# A minibinder against a DUF4258 domain protein from Chloroflexota

Target, a DUF4258 domain-containing protein: MSANLVITDHARQRMARRNVSKQQLSFILEHGEETHCAGARLVHLRRKDIPEPLRRVDKFARLEGVTVVLSSDSPTVMTVWRNRRHGLRRIRDKPRYSC

Starting binder, 69 residues: PLSDRDLQEIQAAALRAIVKGEYDQKPIQALFKRLEGKMTPREREAFAGFASGSPDARYDVIDVFFAEQ

Folding the sequences together gives this model.
């Protein structure tokens, strides 16, 4: 699934700063909830999106709250960040006013 | 302090700049001038970096305005 991703230099830099590997990025994209805002595809990993056996594995548990931004036009990862609480609520609840 | 509407404007400007692969400095600077008086020092520093176009500073806007503190 994620083997064909293009990752921008900016996204690579943020992944390195947050210690997110390409395998972990693929995991987020496979299990996370996708929403659309401002012409972007946002994939956000909630705790419930992590299969229960993997919630005890630090490699996957620590990805809770990570959001990946994809281009709408290609399988390109533009950036990543982390929210521990509320997720994308502030963006999702009001995206059409800003876009 | 920034209202929910102010935050939405900031978030939309940041996402547009990131998603389009284009950094349009003038609208971002105009937004900063309009809202800077309502920002905390941390918010001003992050947005000023974003508005300056500095590669090292501009992505702090993500951590401040999108990520929960």

The target site combined a hydrophobic strand surface (C37, A40, W81), a basic helix (H10, R14, R18) and the loop around N83. The binder laid L15 and V19 of helix 1 against the strands, while helix 4 brought Y59, I62, D63 and F66 to the basic helix and W81. All structures and binding effects here were computed rather than measured, and may be mistaken.

## Helix 1 at the strand surface

The first candidate combined L to M at position 15 with Y to E at position 59, and the predicted complex weakened. Binder L15 had rested on target C37, and Y59 on target H10. The candidate could not be placed reliably, and neither substitution could be blamed individually.

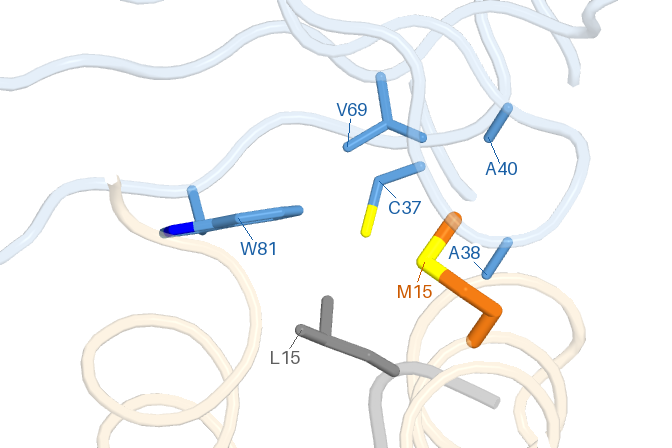
L to M at position 15 near target C37, A40 and W81, with the old side chain gray, the new one orange and target residues blue. Only one of the repeated predictions is pictured each time, with dashes for its possible hydrogen bonds; some don't hold up in repeat predictions, and the text doesn't count them.

With L to F at position 15 alone, the binder was predicted to bind more loosely. Again no dependable pose emerged. Phenylalanine is hydrophobic too, so the leucine's shape probably mattered beside target C37.

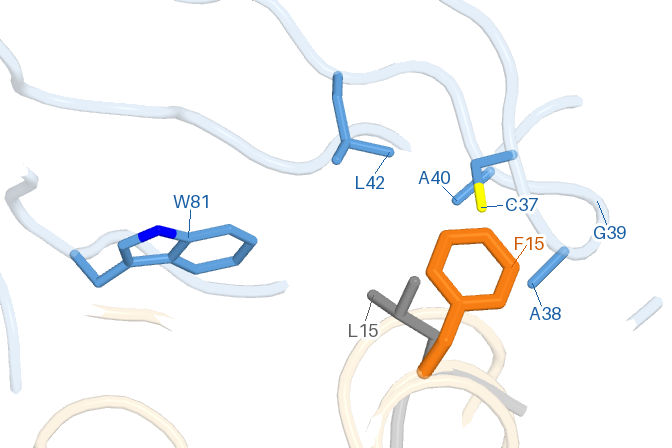
L to F at position 15, laid onto the earlier pose, with target C37, L42 and W81.

## The C-terminal tail

For predicted binding, Y to L at position 59 with E to N at position 68 was about neutral. The leucine kept target H10 and reached Q13 and R14. The asparagine stayed against target N83 and added a main-chain hydrogen bond with R82. The extra contacts brought no net gain, so the starting binder remained the working design.

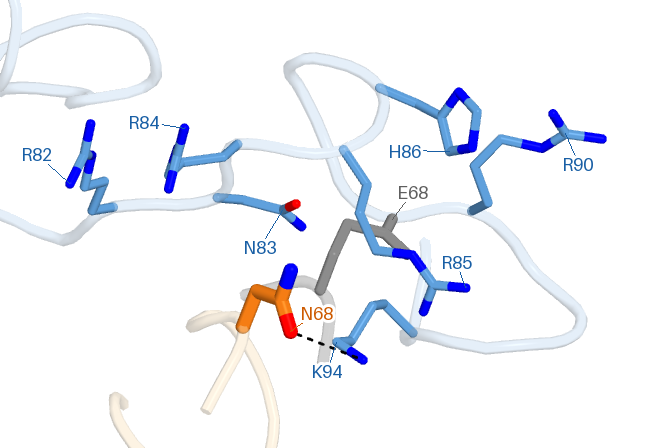
E to N at position 68, with target R82, N83 and R84.

Pairing D to Q at position 4 with E to N at position 68 left modelled affinity essentially unaltered. Position 4 only grazed the target, at R90 before and I91 after, while binder N68 traded contact with N83 for a hydrogen bond to the target's R84 backbone. Neither substitution was kept.

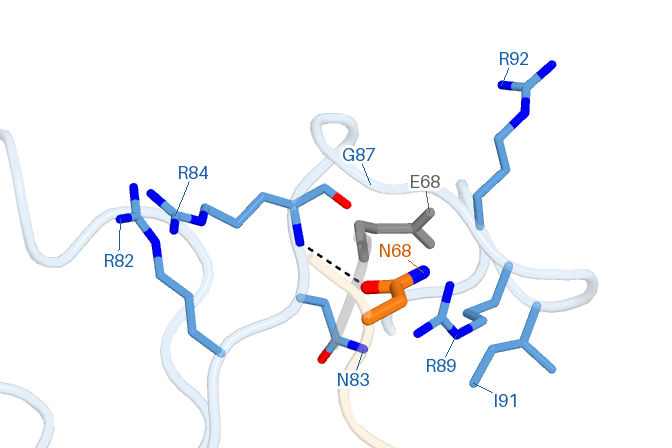
E to N at position 68, with target N83, R84 and I91.

With F to V at position 66 and E to S at position 68, the predicted complex strengthened greatly, and this became the working design. The pose shifted. Valine still lay against target W81, but its backbone now paired with R84 in place of N83, and the serine bonded to the target's R82 backbone. Binder V64 also bonded to R84, and L15 reached W81, although I62 left R14. Closer main-chain pairing along this target segment plausibly helped.

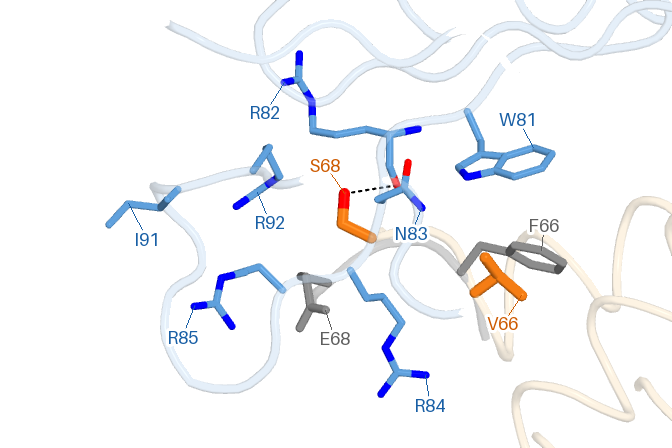
F to V at position 66 and E to S at position 68, with target W81, R82 and R84.

S to E at position 68 gave tighter predicted binding and was carried forward. Glutamate preserved the main-chain pairing with target R82, added a salt bridge to it and made a backbone hydrogen bond with R18. An acid should suit these arginines. Since this restored the original residue, the valine alone accounted for the gain over the start.

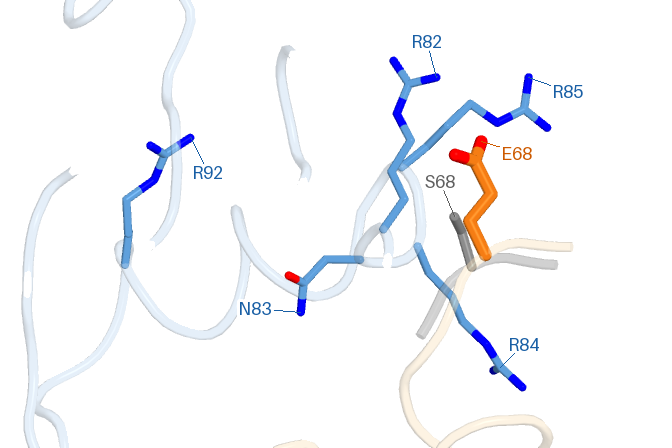
S to E at position 68, with target R82 and R84.

## The length of helix 1

R to Y at position 5 was detrimental to predicted binding. Arginine had merely brushed target Y97, and tyrosine brushed P95 and Y97. Such faint contacts did not explain the loss.

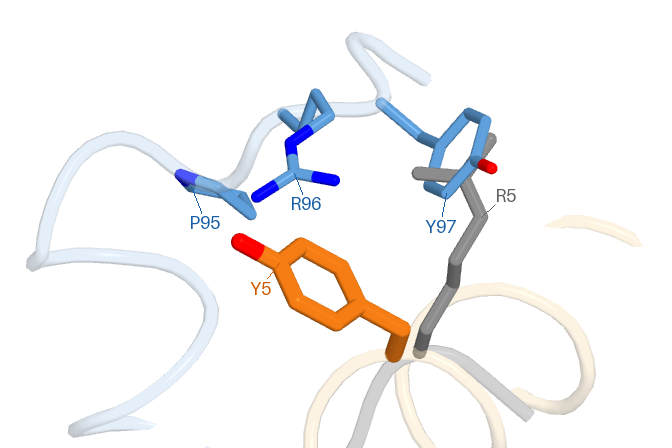
R to Y at position 5, with target P95, R96 and Y97.

Q to W at position 8 decreased computed affinity. Where glutamine had skimmed target I91 and Y97, the indole lay against C37, I91 and C99, and binder V19 moved from target G39 to S71. The added bulk may have disturbed the seating of the helix.

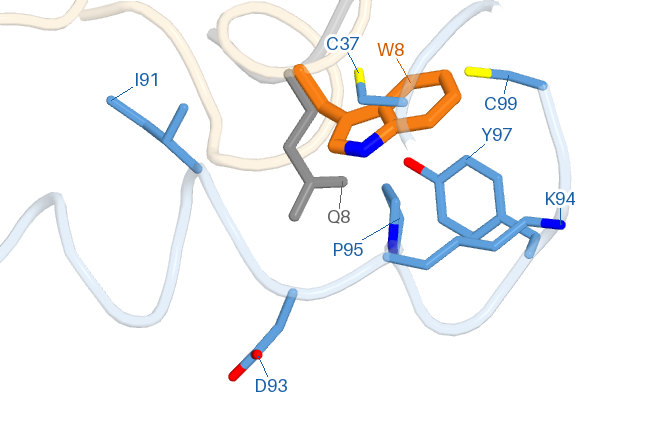
Q to W at position 8, with target C37, I91 and C99.

The next candidate carried D to L at position 4, A to V at position 12 and V to E at position 64, and the modelled complex weakened sharply. Leucine touched target R90 and I91 but gave up the aspartate's salt bridge to R90. Position 12 left target C99 for glancing contact with C37 and A38, while position 64 kept its backbone bond to R84. The lost charge pair was one possible cause among several.

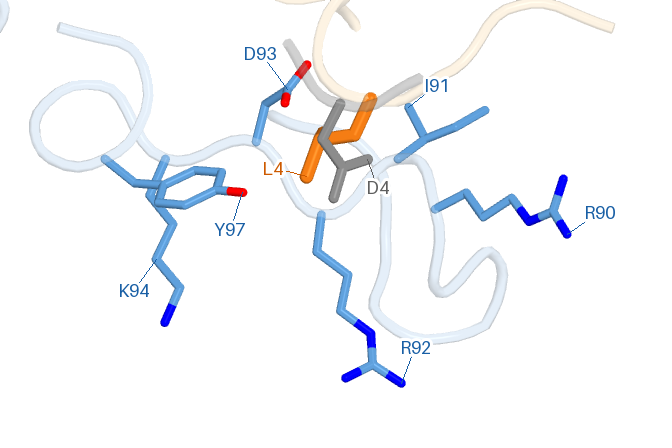
D to L at position 4, with target R90 and I91.

With L to R at position 15, Y to F at position 59 and A to K at position 67, predicted binding was far looser, and no convincing pose was found. Binder L15 had nestled among target C37, L42, V69 and W81, with A67 also on W81 and Y59 on H10. Placing positive charges on a hydrophobic patch of an already basic target was a likely problem.

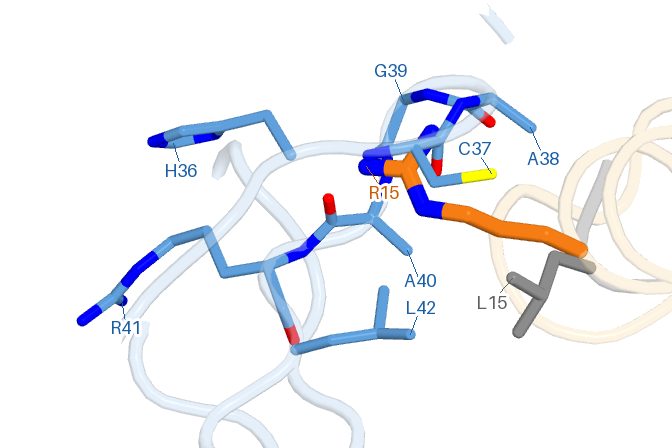
L to R at position 15, laid onto the earlier pose, with target C37, A40 and L42.

Q to L at position 11 was roughly neutral for predicted binding and was not retained. Leucine settled on target I91, replacing glutamine's light touches there and at C37, L42 and W81. Binder D60 gained a salt bridge to target R14 while L15 lost W81, changes that may have offset each other.

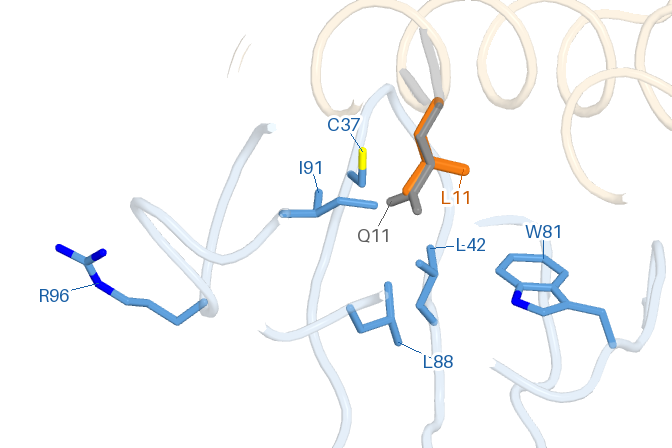
Q to L at position 11, with target L42, W81 and I91.

## Helix 4 and the interface rim

Together, S to N at position 54, R to A at position 58 and V to F at position 66 increased predicted affinity, giving a new working design. Phenylalanine kept the valine's contacts with target W81 and R84, and binder V19 moved toward target S71 and M78. Positions 54 and 58 made no lasting contact before or after, yet they were now the only differences from the start. That pair presumably acted indirectly, perhaps by removing positive charge or steadying the binder's fold.

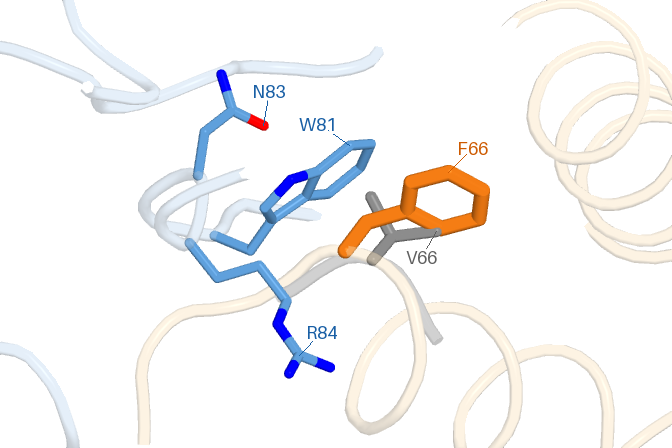
V to F at position 66, with target W81, N83 and R84.

With L to R at position 7 and K to Q at position 20, the computed complex strengthened, and both were carried forward. Position 7, previously clear of the target, formed a salt bridge with D93 despite lying near R84 and R92. Position 20 gave up its bridge to target D73. The pose shifted, bringing binder I18 onto M78, Y59 onto T79 and D63 to R17. The gain could have come from either substitution or from this reseating.

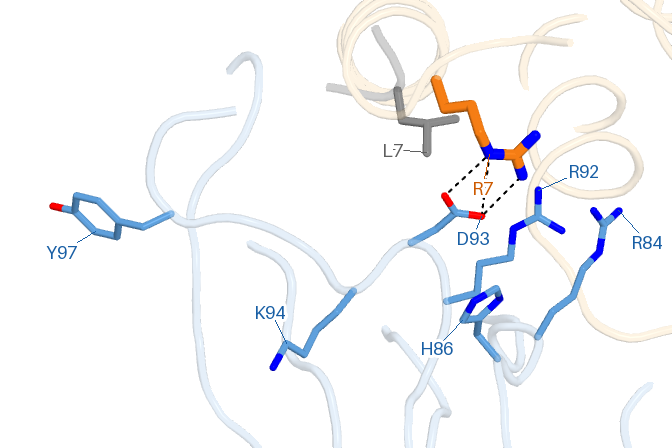
L to R at position 7, with target R84, R92 and D93.

## The two helices across the site

A candidate with R to Y at position 7, L to Y at position 15 and R to E at position 16 was predicted to bind much more loosely. It had no trustworthy pose. The replaced residues had bridged to target D93, covered C37, L42 and V69, and leaned on A38, respectively. The ring at position 15 was suspect, given the earlier phenylalanine.

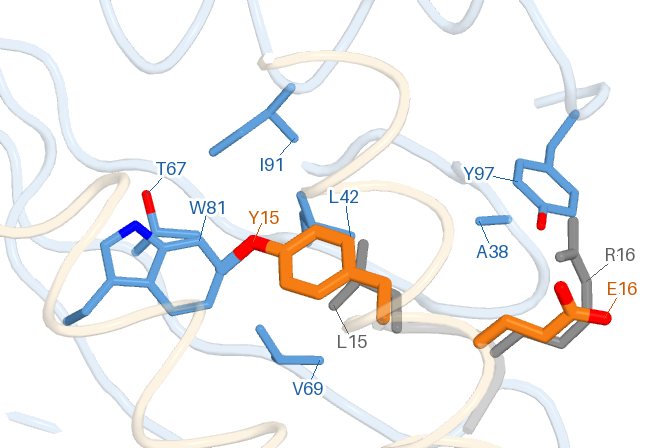
L to Y at position 15 and R to E at position 16, with target A38, L42 and V69.

R to Q at position 7, Q to T at position 11 and F to E at position 66 were together strongly detrimental in the prediction. Position 7 exchanged its salt bridge with target D93 for a hydrogen bond to R90, and position 11 remained peripheral. Position 66 moved from target D93 to W81, N83 and R84, while binder F65 lost its backbone bond to R84. The new polar contacts apparently did not compensate.

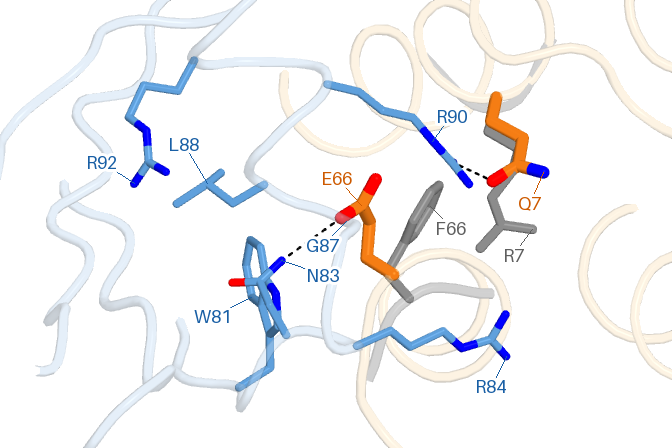
F to E at position 66 and R to Q at position 7, with target W81, R84 and R90.

L to V at position 15 sharply decreased modelled affinity. The shorter, branched side chain touched target A38 instead of C37, L42 and V69, and the salt bridges from binder R7 to D93 and binder D63 to R18 disappeared. Valine seemed unable to reach into the patch, with consequences across the interface.

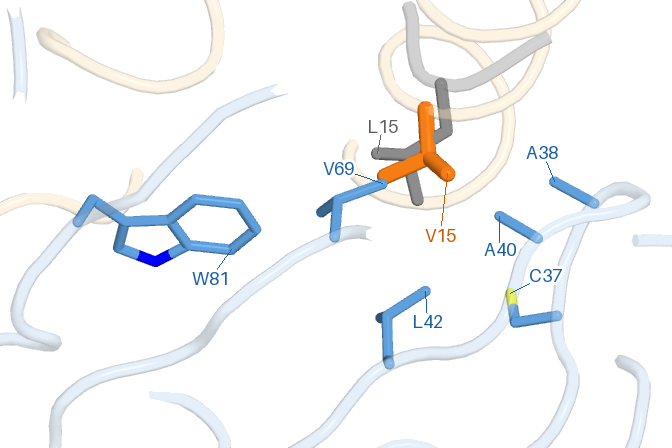
L to V at position 15, with target C37, A38, L42 and V69.

With L to M at position 15 and Y to H at position 59, the predicted complex weakened greatly. Methionine retained target C37 and V69 but swapped L42 for A40 and W81. Histidine kept target H10 without T79, and binder R7 lost D93. Both replacements may have fitted less snugly, though their effects could not be separated.

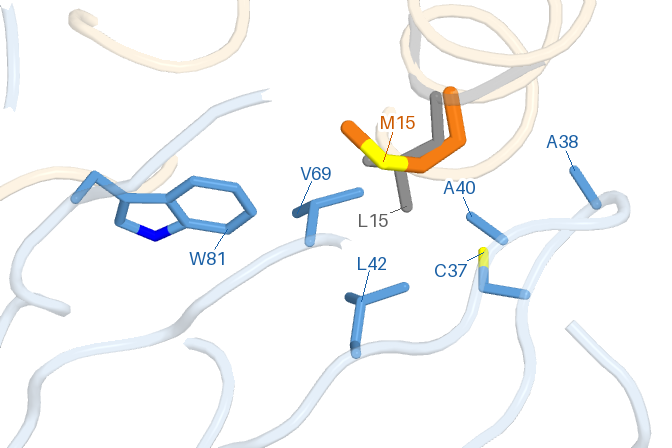
L to M at position 15, with target C37, L42, V69 and W81.

A to W at position 12 with F to W at position 65 gave far looser predicted binding. Alanine had just skimmed target C37 and A38, whereas tryptophan pressed on both and on K94, P95 and Y97. The pose shifted, position 65 lost its backbone bond to target R84, and binder R7 left D93. The larger rings may have pushed the binder out of register.

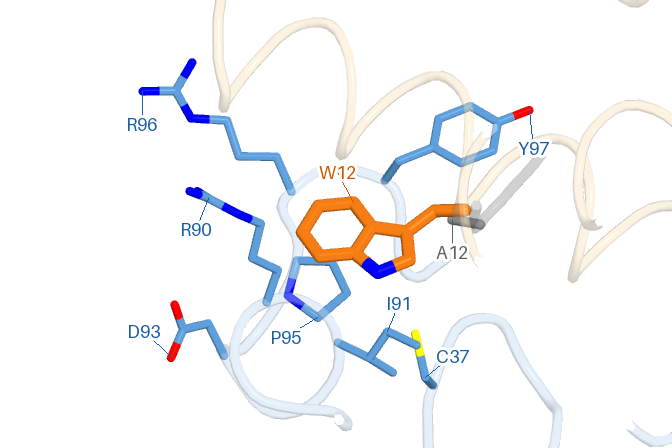
A to W at position 12, with target C37, P95 and Y97.

## What the target wants

The best design overall was the one that introduced R7 and Q20, retaining N54 and A58. Its interface was modelled confidently, with predicted binding far above the start.

Final binder: PLSDRDRQEIQAAALRAIVQGEYDQKPIQALFKRLEGKMTPREREAFAGFASGNPDAAYDVIDVFFAEQ

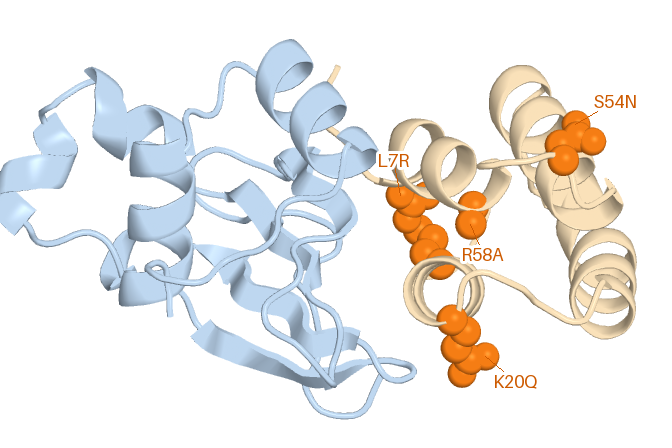
The final complex, with the target pale blue, the binder pale orange and side chains that differ from the start as orange spheres.

The predictions favored leucine at binder position 15, against target C37, L42 and V69, supported by hydrophobic I18 on M78 and V19 on A40. On helix 4, they favored Y59 beside target H10 and T79, hydrophobic I62 on W81, and acidic D60 and D63 facing the arginine-rich helix. The tail did best with binder residues 64 to 68 making backbone bonds to target R82 and R84, and with glutamate at 68 engaging R82. Valine and phenylalanine both served at position 66. Arginine at position 7 paired with target D93, although its contribution was never isolated.

The predictions disfavored aromatic or shorter residues at position 15, tyrosine at 5 and tryptophan at 8. With less certainty, they also argued against bulk at 12 and 65 and positive charge on the hydrophobic patch. Additional contacts alone were a poor guide to predicted affinity.